# Side-chain swaps in an antibody Fv against a TusA family sulfurtransferase

The starting design is an antibody Fv that sits across a loop near the N-terminus of its target, a sulfurtransferase TusA family protein, and reaches onto the neighbouring strands.

Target sequence: MSDTRLEADVTVNAIGSSCPGPMMDLVGKAKDVDPGTVIRLQSSNEETEPDVSEWASESGNELVDVVDRGDHWDLYVRIDD

Starting design: VH: QVQLQESGPGLVKPSETLSLTCTVSGFSVSDYNWHWVRQAPGKGLEWLGVIDRLGDTTYNTPFTSRLTISVDTSKNQFSLKLSSVTAADTAVYYCARSEYMVFDHWGQGTLVTVSS VL: EIVLTQSPDFQSVTPKEKVTITCRASQSVLSFLHWYQQKPDQSPKLLIKHASTLESGIPSRFSGSGSGTDFTLTINSLEAEDAATYYCQQAFRLPKTFGQGTKLEIK

Modelled complex:
Amino acid sequence: MSDTRLEADVTVNAIGSSCPGPMMDLVGKAKDVDPGTVIRLQSSNEETEPDVSEWASESGNELVDVVDRGDHWDLYVRIDD
Amino acid sequence: QVQLQESGPGLVKPSETLSLTCTVSGFSVSDYNWHWVRQAPGKGLEWLGVIDRLGDTTYNTPFTSRLTISVDTSKNQFSLKLSSVTAADTAVYYCARSEYMVFDHWGQGTLVTVSS
Amino acid sequence: EIVLTQSPDFQSVTPKEKVTITCRASQSVLSFLHWYQQKPDQSPKLLIKHASTLESGIPSRFSGSGSGTDFTLTINSLEAEDAATYYCQQAFRLPKTFGQGTKLEIK
Repeated sequence: MSDTRLEADVTVNAIGSSCPGPMMDLVGKAKDVDPGTVIRLQSSNEETEPDVSEWASESGNELVDVVDRGDHWDLYVRIDD
Repeated sequence: QVQLQESGPGLVKPSETLSLTCTVSGFSVSDYNWHWVRQAPGKGLEWLGVIDRLGDTTYNTPFTSRLTISVDTSKNQFSLKLSSVTAADTAVYYCARSEYMVFDHWGQGTLVTVSS
Repeated sequence: EIVLTQSPDFQSVTPKEKVTITCRASQSVLSFLHWYQQKPDQSPKLLIKHASTLESGIPSRFSGSGSGTDFTLTINSLEAEDAATYYCQQAFRLPKTFGQGTKLEIK
């Protein structure tokens, strides 16, 4: 069995939200956490990964991994300074 | 001011269950991810498992059938139970907090010897 | 499981010398690689987090570098109190894994 588990500091559940809901939730949480925090964003929207990737690149944050759980994706994001 | 303290029996008989508790002071057990790590005498560090803020557990592969990690929020504690122990489970057991994916606080460790 | 291999396993060193310890990961851990110091009969102590960030209260003679699979802990101008065992640890994937340790002794 492939082990794709990662640890996260906080989880943001955006399953069922349409664009831009998952991104708004991520950005909002990112403002509330300390640098170094790893956020697990849960989304069932296929557009979330490219949106998060672009946002992370522009904001200096890091999209660490994306894991397909079957009924949603887990996106792991480290918040940087 | 932040302190982690392991407690439990130092001697456990083979085939029985090793049971340890980590008492947390200085902050809430509900706010962080909590780990158990052990070290056999003269050997390196071995990660056993984690319980996260949501109560979800992940165990290292050799321990999946024998290990249970749980939290008691009313006592501000988290616990380890390792069933069916053998001499190979003799080790110093550490509880640890992770934040930012780093073990930033460790307990002092407690030696558990498995012997008949 | 990500295997971490440290080098050397053991080194006897003279005070004030520069010491370099390496850690190689079997697959990329990005920058999720940490260094701990452990003295006899003590719990591990965090030195370097996320490959290169010095933990508060740790002397500046300690530094870390690397990313991906190859990492280095450096002690510039070794002091007697630095005699200890050093472990690298990856936090990228569960299970968390540690290197086998590098023991430093003073000549």

Numbering is sequential along each chain, with no antibody scheme applied. Binder residues are marked VH or VL, and all others belong to the target.

Target E7 lies at the centre of the site, hydrogen-bonded to VH N33, VH H35 and VH S98 and salt-bridged to VL K96. CDR-H3 covers target E7 to D9 and the region from D34 to V38. CDR-L3 follows target R5 and L6, while CDR-L1 rests on V38, V64 and R78.

All structures and all effects on binding described here are computed, not measured. Each candidate is compared with its parent, the best design up to that point.

## 1. VH M101L + VL K96L

VH M101 in CDR-H3 lies against target E7, A8 and V38, and VL K96 in CDR-L3 pairs with E7. In this variant, the predicted hold on the target is much weaker. No reliable pose emerges. Leaving E7 without its positive partner is a plausible cause, though this candidate cannot separate the two swaps.

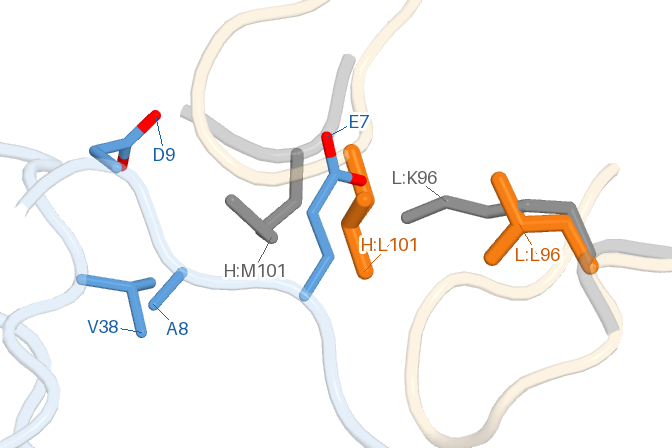
VH M101L + VL K96L laid onto the parent's pose, with old side chains gray, new ones orange, and target E7, A8, D9 and V38 blue. Dashes in these pictures mark polar contacts in a single prediction; the discussion ignores those that don't recur across predictions.

## 2. VL L94K + VL K96H

VL L94 touches target R5 and L6 and shares a backbone hydrogen bond with R5, while VL K96 balances the charge of E7. The pair leaves the Fv a far weaker binder in the prediction. Its placement is uncertain, but the new lysine may repel R5, and a mostly neutral histidine is probably a poor partner for E7.

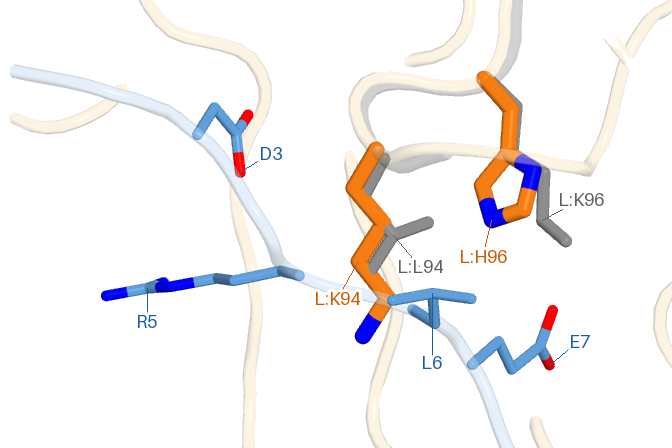
VL L94K + VL K96H on the parent's pose, with target D3, R5, L6 and E7.

## 3. VL R93Y

VL R93 in CDR-L3 leans on target L6 and forms a salt bridge with D65. Per the model, VL R93Y probably impairs recognition severely. The tyrosine's contacts cannot be assigned. Its ring could cover a leucine but offers no charge to D65, which suggests that the salt bridge matters.

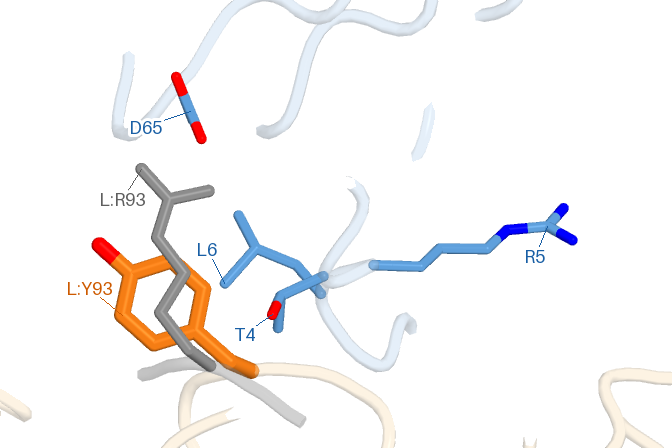
VL R93Y with target T4, R5, L6 and D65.

## 4. VH Y100K + VH M101F

VH Y100 covers target D34, G36 and T37, hydrogen-bonding to D34 and, through its backbone, to D9. VH M101 sits against E7, A8 and V38. The computed change in binding is a large decrease, and the complex is poorly defined. Lysine may miss the flat packing of the ring, or rigid phenylalanine may not fit where methionine does.

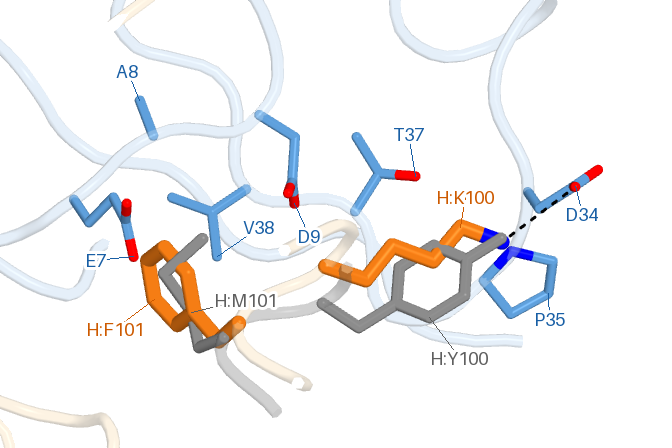
VH Y100K + VH M101F with target E7, A8, D9, D34, P35, T37 and V38.

## 5. VL F32E

VL F32 in CDR-L1 rests on target V38, V64 and R78. The variant's predicted affinity sinks far below the parent's, with no dependable pose. Glutamate could in principle pair with R78, but trading an aromatic ring for a charge beside two valines probably costs more than that would return.

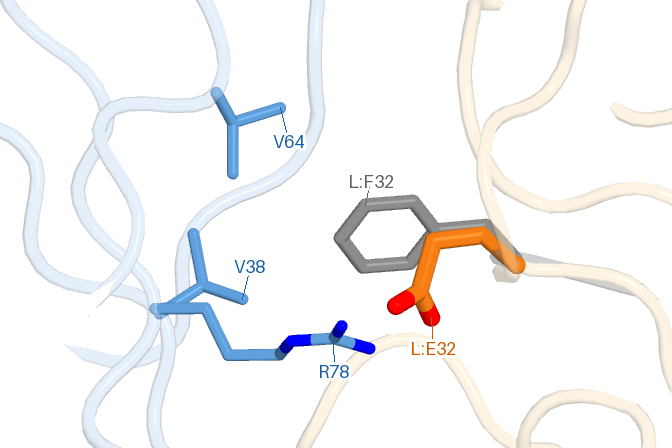
VL F32E on the parent's pose, with target V38, V64 and R78.

## 6. VH M101L + VL L94Y

The parent is still the starting design, where VH M101 meets target E7, A8 and V38 and VL L94 lies along R5 and L6. The pair is a large predicted gain for binding and becomes the parent.

VH L101 touches E7 and V38 but not A8. VL Y94 keeps the backbone bond to R5 and the packing on R5 and L6, and also reaches E7. Elsewhere, VH R53 stops packing against D9. The less flexible leucine and the broader tyrosine may enclose E7 better, but neither can take the credit alone.

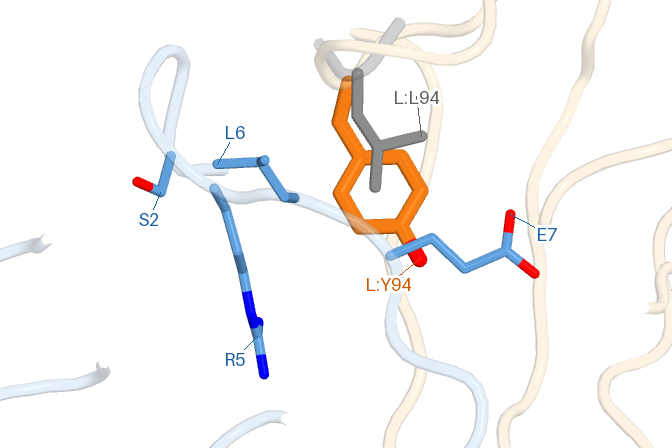
VL L94Y with target S2, R5, L6 and E7.

## 7. VH T58D

VH T58 in CDR-H2 has no lasting contact with the target. In the VH T58D variant, the modelled hold on the target is stronger, and the swap is carried forward. The aspartate lies against target R5 and forms a salt bridge with it. The gain likely comes from adding a charge pair at the rim without giving up an existing contact.

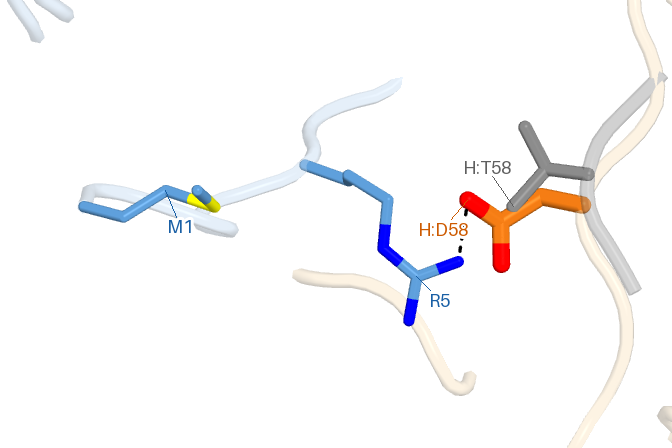
VH T58D with target M1 and R5.

## 8. VH L54V + VL F92E

VH L54 in CDR-H2 touches target T11, and VL F92 in CDR-L3 touches V64. These swaps leave a much weaker predicted binder that cannot be placed with confidence. Valine may fall short of T11, and glutamate is probably ill suited to the nonpolar V64. Either could be responsible.

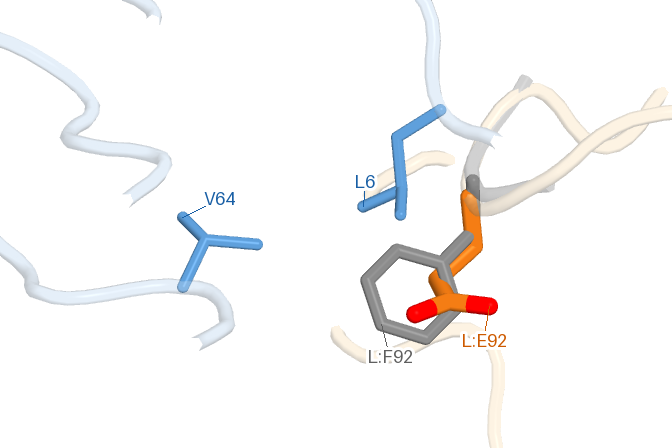
VL F92E on the parent's pose, with target L6 and V64.

## 9. VL R93E

In this parent, VL R93 contacts target T4 and L6 and pairs with D65. According to the model, VL R93E probably damages recognition badly. There is no trustworthy structure to inspect, but reversing the charge would turn an attraction to D65 into a repulsion.

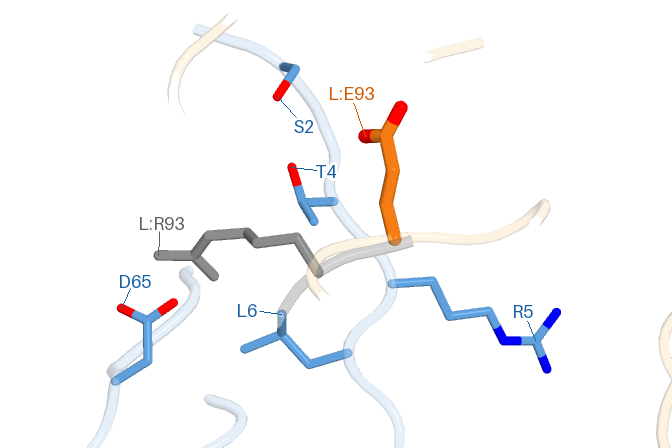
VL R93E with target S2, T4, R5, L6 and D65.

## 10. VH L101V

VH L101 fits against target E7 and V38. The predicted effect of VH L101V is a steep drop in binding, with the pose unresolved. Valine is also nonpolar, but it is shorter and branches nearer the backbone, so reach and shape appear to matter here.

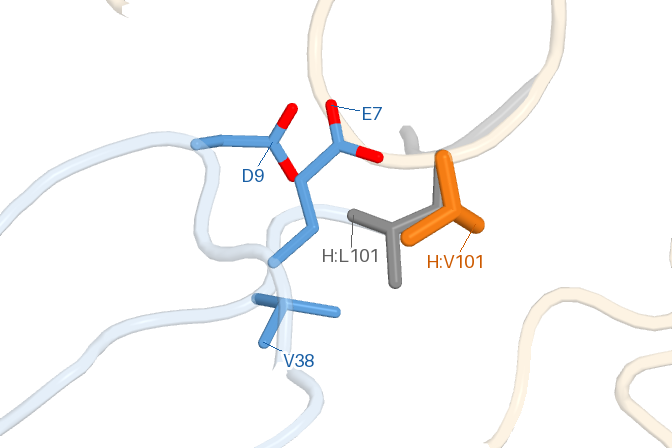
VH L101V on the parent's pose, with target E7, D9 and V38.

## 11. VL R93L + VL Y94R

VL R93 bridges to target D65 and touches T4 and L6, while VL Y94 runs along R5, L6 and E7. Affinity is expected to fall far below the parent's, and no clear binding mode appears. An arginine one position along probably cannot replace the bridge to D65, and it may also repel R5.

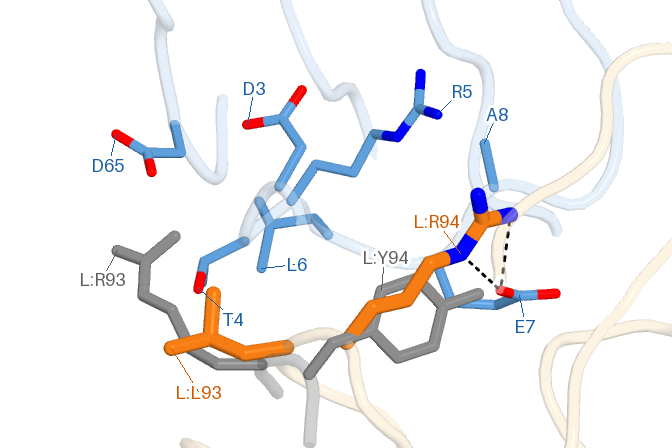
VL R93L + VL Y94R with target D3, T4, R5, L6, E7, A8 and D65.

## 12. VH N33H + VL R93N

VH N33 in CDR-H1 hydrogen-bonds to target E7 and the backbone of A8, and VL R93 pairs with D65. The combination is a heavy computed loss for binding. The new contacts are unknown. Histidine may be too bulky for the network around E7, and the short, neutral asparagine cannot form a salt bridge.

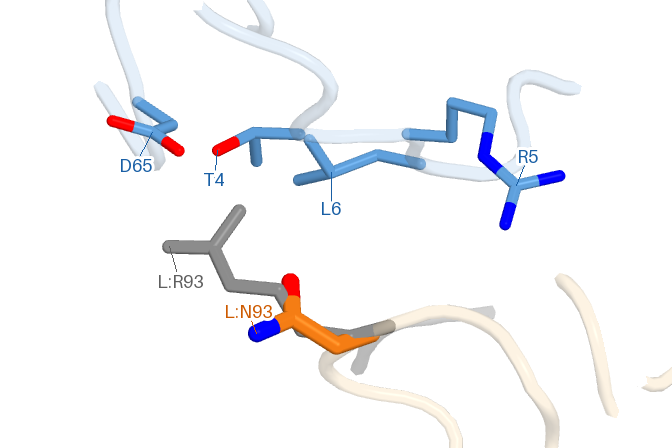
VL R93N on the parent's pose, with target T4, R5, L6 and D65.

## 13. VL F32W + VL R93Y

VL F32 covers target V38, V64 and R78, and VL R93 meets T4, L6 and D65. In this variant, the predicted grip on the target is far weaker, and the pose is unreliable. VL R93Y alone is costly in candidate 3 and could explain the result, so little can be concluded about tryptophan.

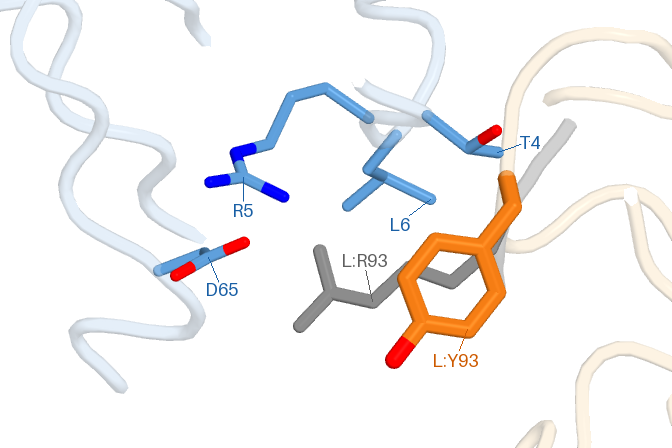
VL R93Y with target T4, R5, L6 and D65.

## 14. VL K96N

VL K96 lies against target E7 and forms a salt bridge with it. VL K96N leaves the Fv a much weaker binder in the model, with no settled placement. This swap isolates the position also changed in candidates 1 and 2, and all three results fit the idea that E7 needs a positive partner.

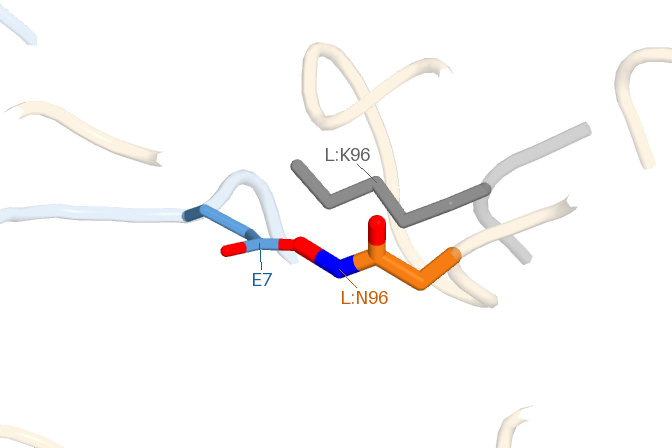
VL K96N with target E7.

## 15. VH Y100H + VL Y94L

VH Y100 hydrogen-bonds to target D9 and D34 and covers D34, G36 and T37. VL Y94, here returned to leucine, lines R5, L6 and E7. Per the model, the pair probably enhances recognition, and it becomes the parent.

VH H100 keeps the backbone bond to D9 and the packing on G36 and T37 but lets go of D34. VL L94 makes the same contacts as the tyrosine. The VH Y59 backbone gains a hydrogen bond to R5, VH D58 no longer packs against R5, and VH E99 comes near the like-charged D34. These mixed changes do not clearly explain the gain or assign it to either swap.

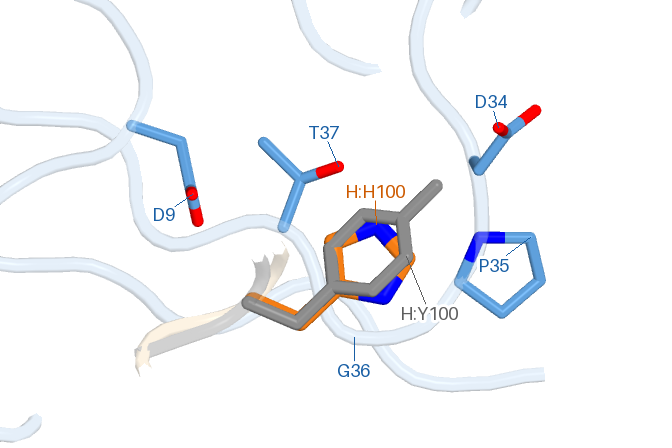
VH Y100H with target D9, D34, P35, G36 and T37.

## 16. VH L101R

VH L101 now touches target E7, A8 and V38. The computed change in binding is a large decrease, and no credible pose results. Although acidic residues are close by, a long, charged arginine probably fits poorly against A8 and V38, and E7 already has VL K96 as a partner.

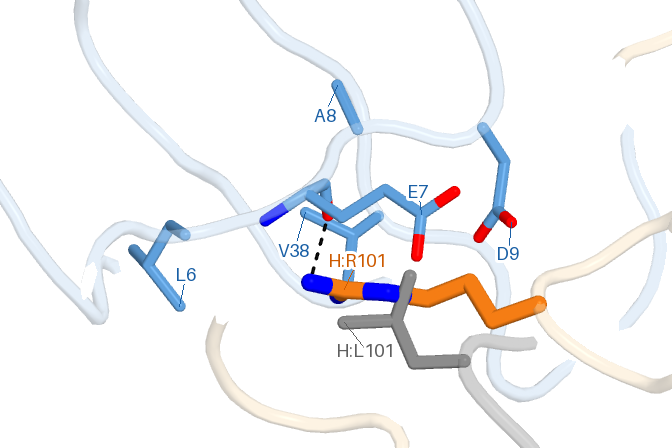
VH L101R with target L6, E7, A8, D9 and V38.

## 17. VH R53N + VH L101R

VH R53 in CDR-H2 rests on target D9 and hydrogen-bonds to its backbone, while VH L101 meets E7, A8 and V38. Modelled affinity drops far below the parent's, leaving the contacts undetermined. VH L101R does this on its own, so the effect of VH R53N remains open.

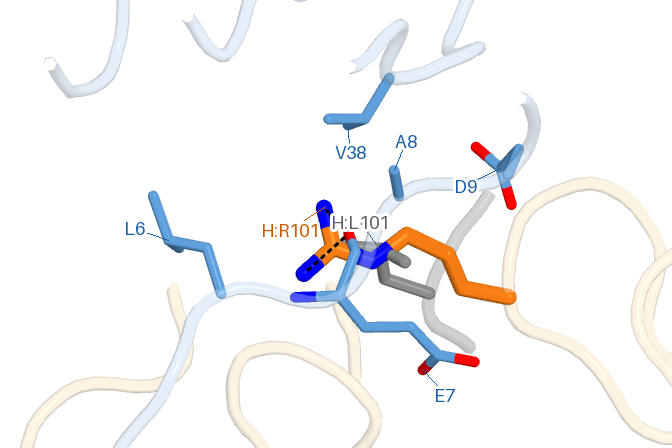
VH L101R with target L6, E7, A8, D9 and V38.

## 18. VH E99D

VH E99 in CDR-H3 sits near another negative charge, target D34. The swap is predicted to be roughly binding-neutral, and the parent is kept. VH D99 lies near D9 instead, while VH H100 gains a hydrogen bond to the P35 backbone and loses contact with T37. One unfavourable charge pairing seems to replace another.

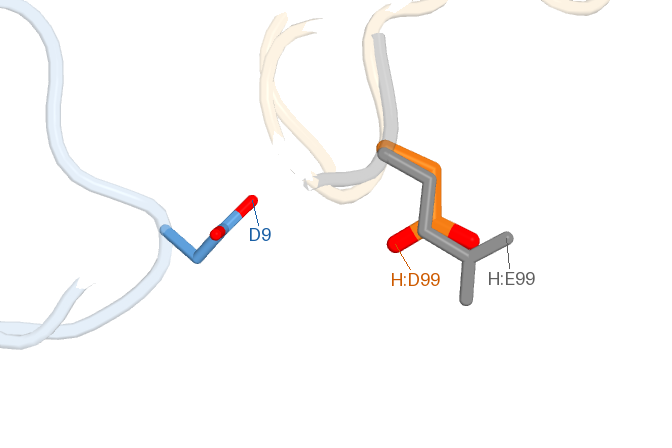
VH E99D with target D9.

## The best design

Candidate 15 ranks highest, far above the start in predicted binding, and its interface is modelled with confidence. It carries VH T58D + VH Y100H + VH M101L, with VL back at its starting sequence.

Final design: VH: QVQLQESGPGLVKPSETLSLTCTVSGFSVSDYNWHWVRQAPGKGLEWLGVIDRLGDTDYNTPFTSRLTISVDTSKNQFSLKLSSVTAADTAVYYCARSEHLVFDHWGQGTLVTVSS VL: EIVLTQSPDFQSVTPKEKVTITCRASQSVLSFLHWYQQKPDQSPKLLIKHASTLESGIPSRFSGSGSGTDFTLTINSLEAEDAATYYCQQAFRLPKTFGQGTKLEIK

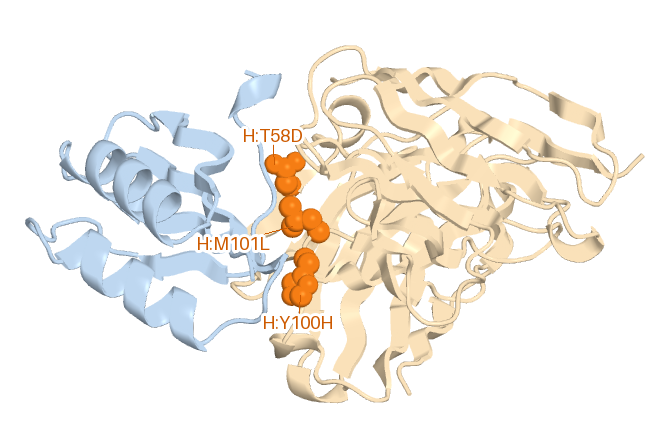
The whole final complex, with the target pale blue, the binder pale orange, and side chains that differ from the start as orange spheres.

## What this target wants from a binder

The predictions favour a polar cradle for target E7, with lysine at VL 96 and hydrogen bonds from VH N33, VH H35 and VH S98. They also favour complementary charges around it: arginine at VL 93 for target D65 and aspartate at VH 58 for target R5. In the best design, VH D52 also pairs with target R40.

The nonpolar surface of target L6, V38 and V64 is well served by phenylalanines at VL 32 and VL 92 and leucine at VH 101. VL 94 and VH 100 hydrogen-bond through their backbones and allow some choice, with leucine or tyrosine at the former and histidine or tyrosine at the latter.

The predictions argue against removing the positive charge at VL 93 or VL 96, putting an acid at VL 32, and using the shorter valine or the charged arginine at VH 101. An acid at VL 92 and basic residues at VL 94 or VH 100 also look unfavourable, though these appear only alongside other swaps.